User: How can an antibody cover a site where exposed hydrophobic side chains lie among acidic and basic ones? The target is a polymerase beta nucleotidyltransferase domain-containing protein from Acetomicrobium.

Target sequence: MDRREELRKTAERCVWVLKDKYKVKKVFLIGSLVTGFIHERSDIDLVVEGLSSDLYIKALTDLWDLLPAGVELNLIPYEDAFESLKEETLKEGELIYG

Starting antibody Fv: VH: EVQLVESGGGLVQPGGSLRLSCAASGFTFSFYIMNWVRQAPGKGLEWVGQINPMKKYPTTHYAESVKGRFTISRDDSKNSLYLQMNSLKTEDTAVYYCARLRAPDLSFDYWGQGTTVTVSS VL: DIVMTQTPLSLSVTPGQPASISCKSSQSLLDDKGKTFLNWVLQKPGQSPQRLIYEASKRSSGVPDRFSGSGSGTDFTLKISRVEAEDVGVYYCMQTLQLPTFGQGTKLEIK

Backbone model:
């Protein structure tokens, strides 16, 4: 399995947890998995709509448990993002749930 | 050994500003969610806020009592956590602690010694 | 917010006798993996807080086995089987399933 495919499979597992356990509304994939070069330390960048702020850390740490060694995750609440990131997400992000 | 050392406390008038620091050593600071917790004189512990270690999109959360007035930041190159406190009120008088969150169990496994903030006319 | 309620708020104990502190949460602290996000923190006189118990029942390194934590869901107990003079201080329960919240604290004194 190539590196990009491995990272996308990991992202799908993360989305399942966000959907099933945290009942989020939408999840977008952004960053290098959508637009860019994949290297050994590439990140998984998820923008999530509908994750309660009270649950953010628990959700983040649940998702960290799914990550292969050397993989970093950025979990970004859509509601807290700057407008430029919201616009980038809607324009260039890949909607993977919702 | 893990150490957390707070500094920057002092006496300030209501409406003033103050910046607290927490110097970390003995661990890889950039891997950890960091927290501020405070304790008013003779009172219990109150969580103030937290900052995650995400490099591109740092995310912070705050207790309602401090939202809009306090800002948490970090500088991983200096192993330092910061608390910028603006529009201070007398009820912000407290000892302020930094604490490290341990991800597997979500416990605060190490605490600093605290720094005292007094907001008084 | 998850409200944490401790009883009693103050406790005086003869050395060598047991002590028990109750903590109740307004919501279950158990997750789908079977972990419980209930912690006990001890603040000795003049000192900063320190982790005592995590995951409801696991002792931090260096904590004597006379301390035990128990409970699940919403009802938790910290027990000290034989209180010693060094155990004086304020005990807080806290939860981290959501944004952290603390109980009011229980002050333990020697009588």

Model: It has to bury the greasy surface while finding partners for the polar groups it shields from water. All structures and binding outcomes here are computed, and none has been measured. H: and L: mark the binder's heavy and light chains, target residues have no prefix, and numbering is sequential along each chain.

User: What happens in the first trial, H:asparagine 52 to tyrosine?

Model: Computed binding goes down. H:Asn52, in CDR-H2, hydrogen bonds to Tyr56 on a target helix. The ring may be too bulky there, though the variant has no reliable pose to confirm it.

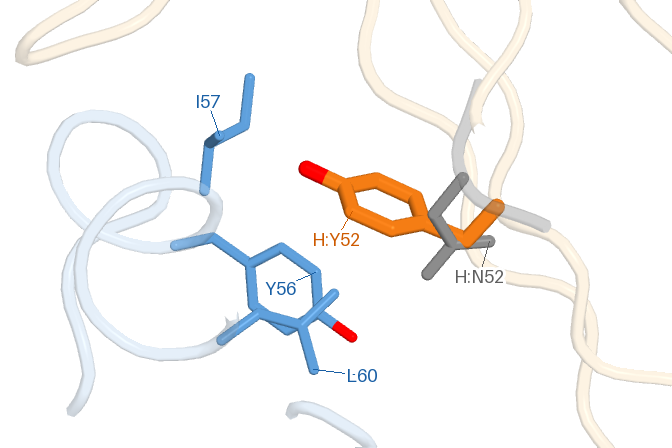
H:asparagine 52 to tyrosine, with the old side chain gray, the new one orange, and target Tyr56, Ile57 and Leu60 blue. Each close-up shows one of several predicted models, with close polar atoms joined by dashes; the discussion ignores those that don't recur across predictions.

User: And H:isoleucine 33 to phenylalanine?

Model: Predicted binding is about the same, so isoleucine stays. In CDR-H1, it rests against Ile57 and Trp64. Phenylalanine also reaches Leu60 and Thr61, but H:Ala103 loses its contact with Trp64, which may cancel the gain.

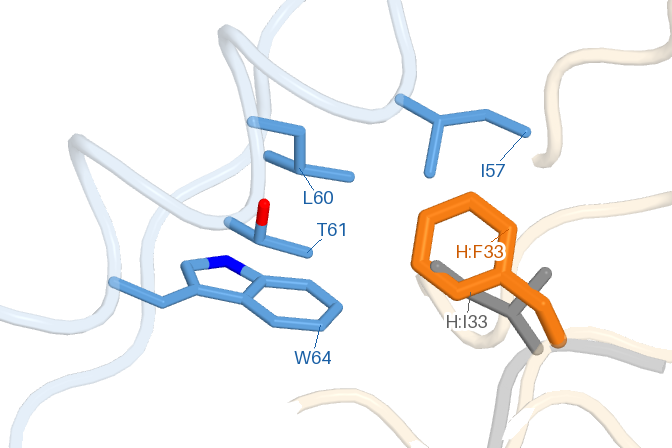
H:isoleucine 33 to phenylalanine, with target Ile57, Leu60, Thr61 and Trp64.

User: What about L:phenylalanine 37 to proline?

Model: It is predicted to bind worse. The CDR-L1 ring lies against Lys58, while the proline variant cannot be placed with confidence. Proline removes that cover for the lysine's hydrocarbon stem and may also distort the backbone.

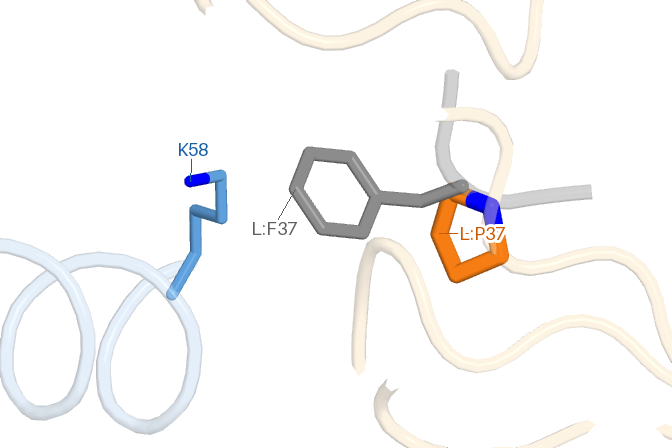
L:phenylalanine 37 to proline, with target Lys58.

User: How does H:methionine 54 to glutamine fare?

Model: It comes out ahead in the prediction and becomes the best design so far. Methionine, in CDR-H2, packs against Asn74 and Leu75 on a target strand. Glutamine keeps that packing and adds hydrogen bonds to Tyr56 and the Leu75 backbone. An amide of similar length probably satisfies polar groups that methionine only covers.

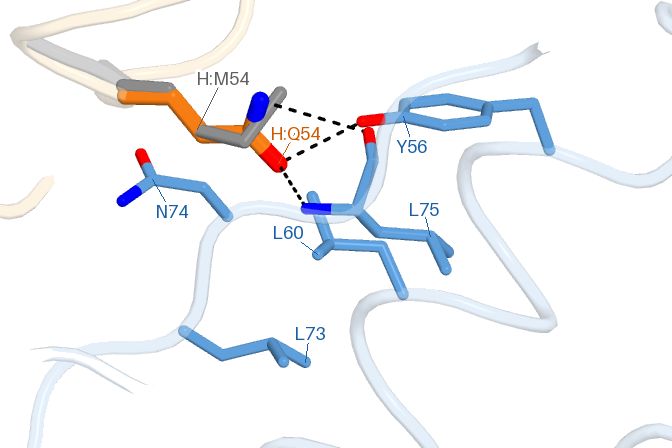
H:methionine 54 to glutamine, with target Tyr56, Asn74 and Leu75.

User: On that design, what does H:asparagine 52 to phenylalanine do?

Model: Predicted binding is far weaker. Asparagine both touches Tyr56 and hydrogen bonds to it, whereas phenylalanine cannot make that bond and yields no trustworthy pose. Together with the tyrosine result, this suggests a spot suited to a small polar group.

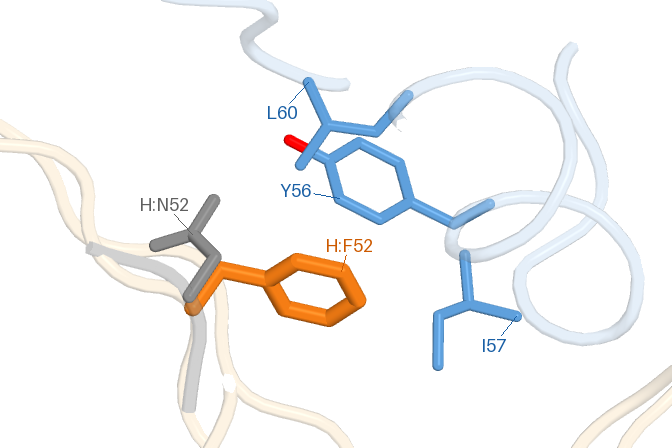
H:asparagine 52 to phenylalanine, with target Tyr56, Ile57 and Leu60.

User: And L:glutamine 98 to aspartate?

Model: Computed binding drops sharply. This CDR-L3 glutamine sits against Asp54. The new arrangement is uncertain, but repulsion between neighboring carboxylates is a likely cause.

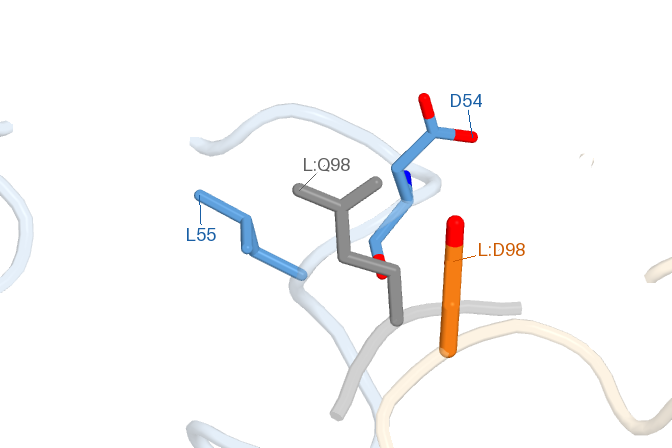
L:glutamine 98 to aspartate, with target Asp54 and Leu55.

User: What comes of H:lysine 56 to arginine?

Model: It is expected to be a stronger binder, and the substitution is carried forward. The CDR-H2 lysine forms salt bridges with Asp43 and Asp45. Arginine keeps only the Asp45 pairing, and H:Lys55 loses its bridge to Glu72, so the contacts do not explain the improvement.

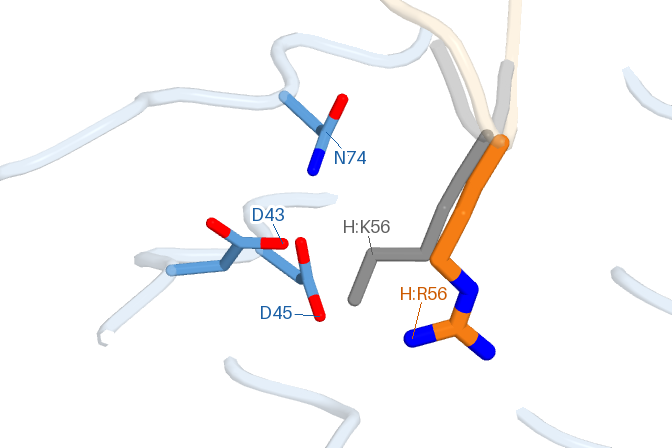
H:lysine 56 to arginine, with target Asp43, Asp45 and Asn74.

User: What about L:leucine 99 to arginine?

Model: That falls far behind in the prediction. L:Leu99, in CDR-L3, nestles against Asp54, and their backbones share a hydrogen bond. Arginine gives no dependable pose despite the nearby acid. Perhaps its long, charged side chain cannot fit without disturbing that close approach.

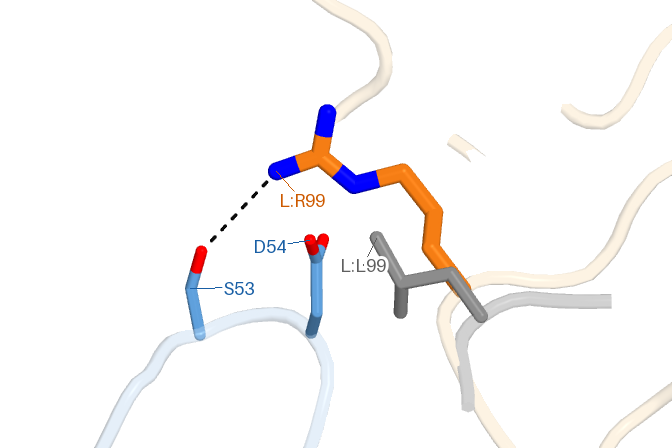
L:leucine 99 to arginine, with target Ser53 and Asp54.

User: How does the trial of H:glutamine 54 to valine go?

Model: The variant is predicted to bind much worse. Valine still touches Asn74, but loses the packing against Leu75 and the hydrogen bonds to Tyr56 and the Leu75 backbone. Short and nonpolar, it seems to lack both the reach and the chemistry for this strand.

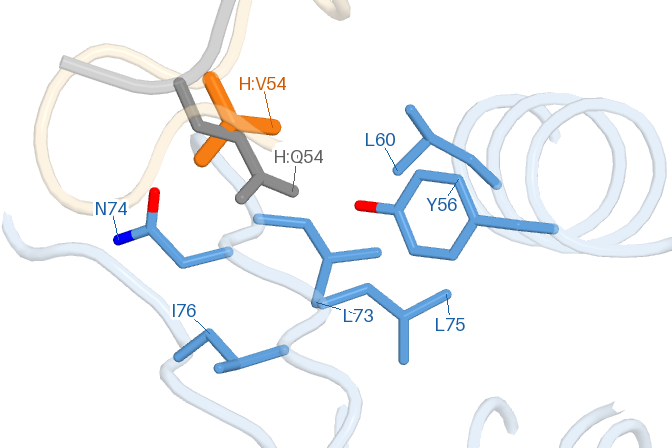
H:glutamine 54 to valine, with target Tyr56, Asn74 and Leu75.

User: And L:glutamine 98 to arginine?

Model: Computed binding goes up, making this the best design so far. Where glutamine only leans on Asp54, arginine adds a salt bridge to it and packs against Leu55 as well. Elsewhere, H:Lys55 regains its bridge to Glu72, and L:Asp1 no longer sits close to the like-charged Asp54. Given the opposite result with aspartate, charge complementarity is a plausible explanation.

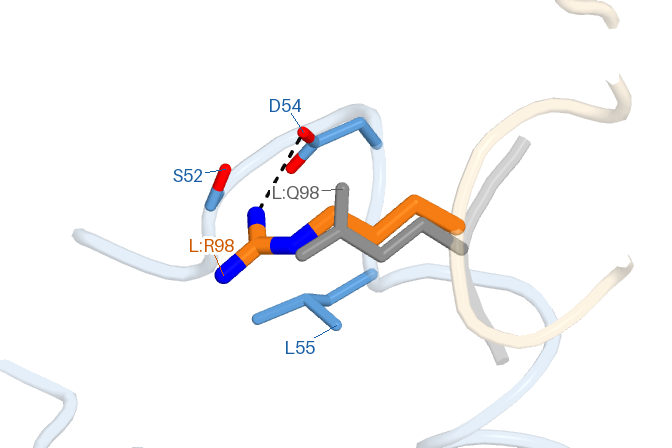
L:glutamine 98 to arginine, with target Ser52, Asp54 and Leu55.

User: What does H:leucine 106 to phenylalanine do?

Model: It is expected to be a much weaker binder. H:Leu106, in CDR-H3, fits against Lys58 and Thr61 along the helix. With phenylalanine the complex has no convincing pose, possibly because a broad, rigid ring cannot occupy the same space.

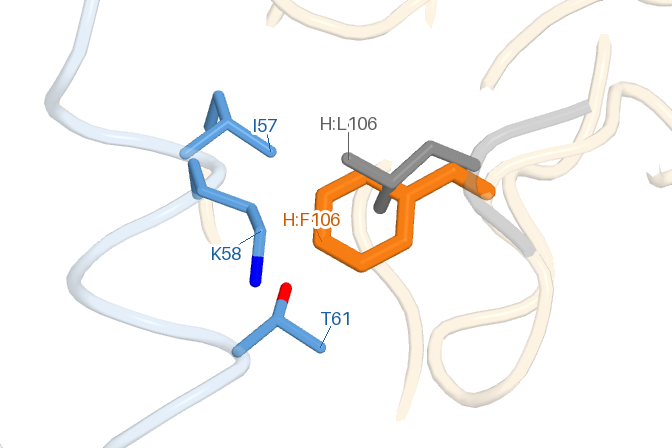
H:leucine 106 to phenylalanine, with target Ile57, Lys58 and Thr61.

User: And H:isoleucine 33 to aspartate?

Model: Computed binding falls steeply. Isoleucine covers Ile57 and Trp64, while the aspartate variant cannot be positioned reliably. Burying a charge against that hydrophobic patch is probably costly, which fits the tolerance of nonpolar phenylalanine here.

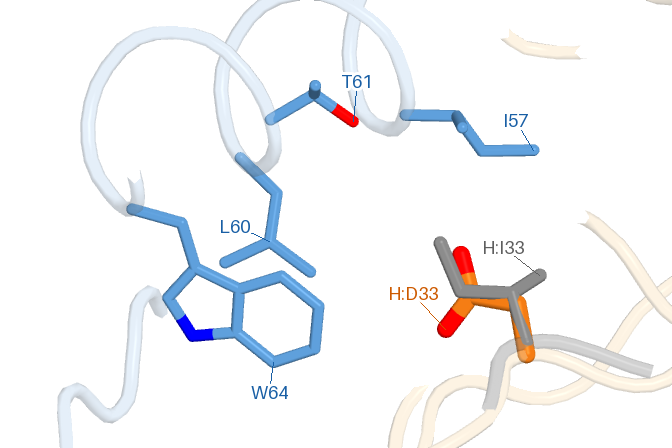
H:isoleucine 33 to aspartate, with target Ile57, Leu60, Thr61 and Trp64.

User: How about H:alanine 103 to threonine?

Model: The prediction comes out about level, and alanine remains. This CDR-H3 residue touches Trp64 either way. Threonine also meets Thr61, but the added contact brings no clear benefit.

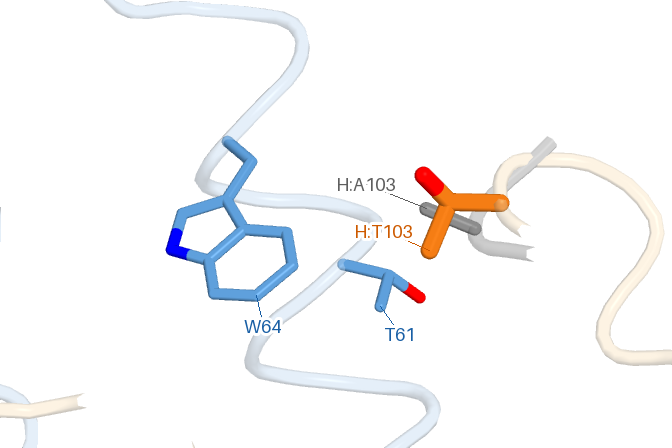
H:alanine 103 to threonine, with target Thr61 and Trp64.

User: What happens with H:leucine 106 to proline?

Model: Predicted binding is much weaker. Proline contacts Ile57 instead of Lys58 and Thr61, and the binder shifts on the target. H:Ile33 leaves Ile57 and Trp64, and H:Asn52 loses its hydrogen bond to Tyr56. New salt bridges join H:Lys55 to Asp43 and H:Arg56 to Glu88, and H:Thr59 meets Asp80, but these apparently cannot replace the hold on the helix.

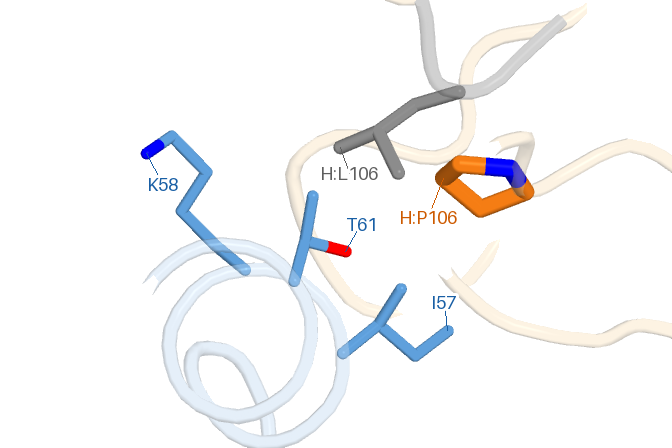
H:leucine 106 to proline, with target Ile57, Lys58 and Thr61.

User: And L:leucine 99 to histidine?

Model: Computed binding is essentially unchanged, so leucine is kept. Histidine preserves both the packing and the backbone hydrogen bond with Asp54. Set beside arginine, it suggests that the side chain can vary as long as that backbone contact survives.

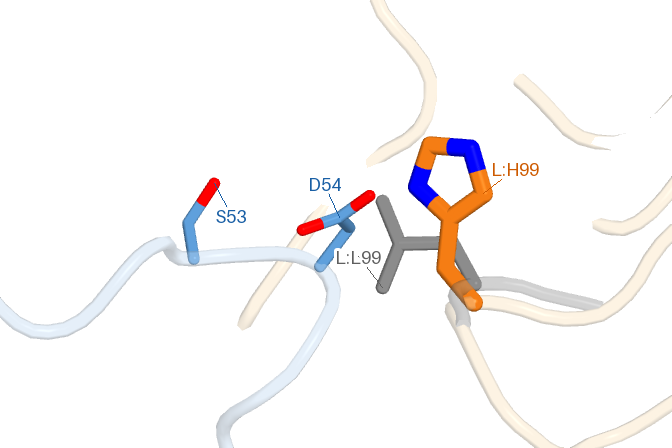
L:leucine 99 to histidine, with target Ser53 and Asp54.

User: What about H:phenylalanine 31 to lysine?

Model: It is predicted to bind better, and the substitution is kept. Both side chains only graze Trp64 from CDR-H1, and H:Gln54 loses its packing against Leu75. The contacts leave this gain unexplained.

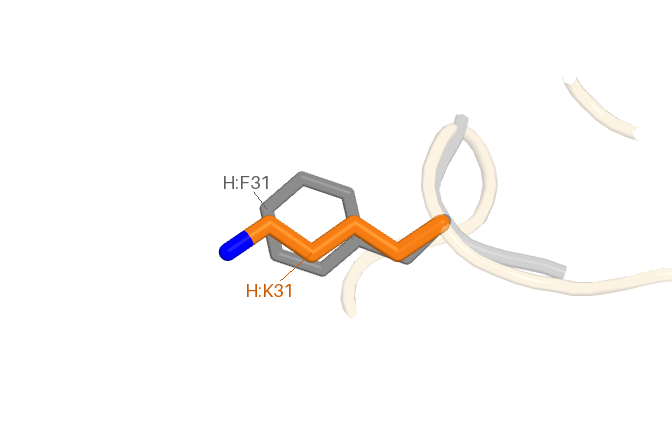
H:phenylalanine 31 to lysine, with no target residue close enough to be drawn.

User: Which design ranks highest overall?

Model: The one combining H:Lys31, H:Gln54, H:Arg56 and L:Arg98. Its predicted binding is far stronger than the starting design's, and its interface is modelled with confidence.

Final sequence: VH: EVQLVESGGGLVQPGGSLRLSCAASGFTFSKYIMNWVRQAPGKGLEWVGQINPQKRYPTTHYAESVKGRFTISRDDSKNSLYLQMNSLKTEDTAVYYCARLRAPDLSFDYWGQGTTVTVSS VL: DIVMTQTPLSLSVTPGQPASISCKSSQSLLDDKGKTFLNWVLQKPGQSPQRLIYEASKRSSGVPDRFSGSGSGTDFTLKISRVEAEDVGVYYCMQTLRLPTFGQGTKLEIK

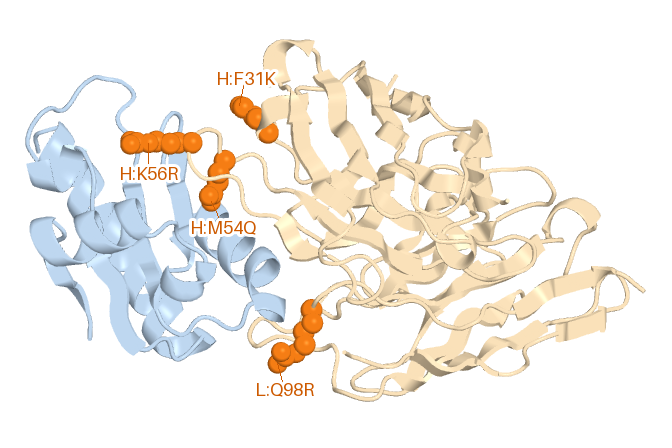
The final complex, with the target pale blue, the binder pale orange and the side chains that differ from the start as orange spheres.

User: So what does this target want from a binder?

Model: The predictions favor well-fitted hydrophobic side chains along the helix: isoleucine or phenylalanine at H:33 against Ile57 and Trp64, leucine at H:106 against Lys58 and Thr61, and phenylalanine at L:37 over Lys58. Beside these, they favor amides, with a compact H:Asn52 bonding to Tyr56 and a longer H:Gln54 linking Tyr56 to the Leu75 backbone. Asp54 is best met by arginine at L:98 and a backbone hydrogen bond from leucine or histidine at L:99. H:Lys31 and H:Arg56 are also preferred, though neither makes a substantial contact in the final model.

The predictions disfavor aromatic rings at H:52, valine at H:54, phenylalanine at H:106, proline at H:106 or L:37, and arginine at L:99. They also argue against aspartate at H:33, facing the hydrophobic patch, or at L:98, facing Asp54.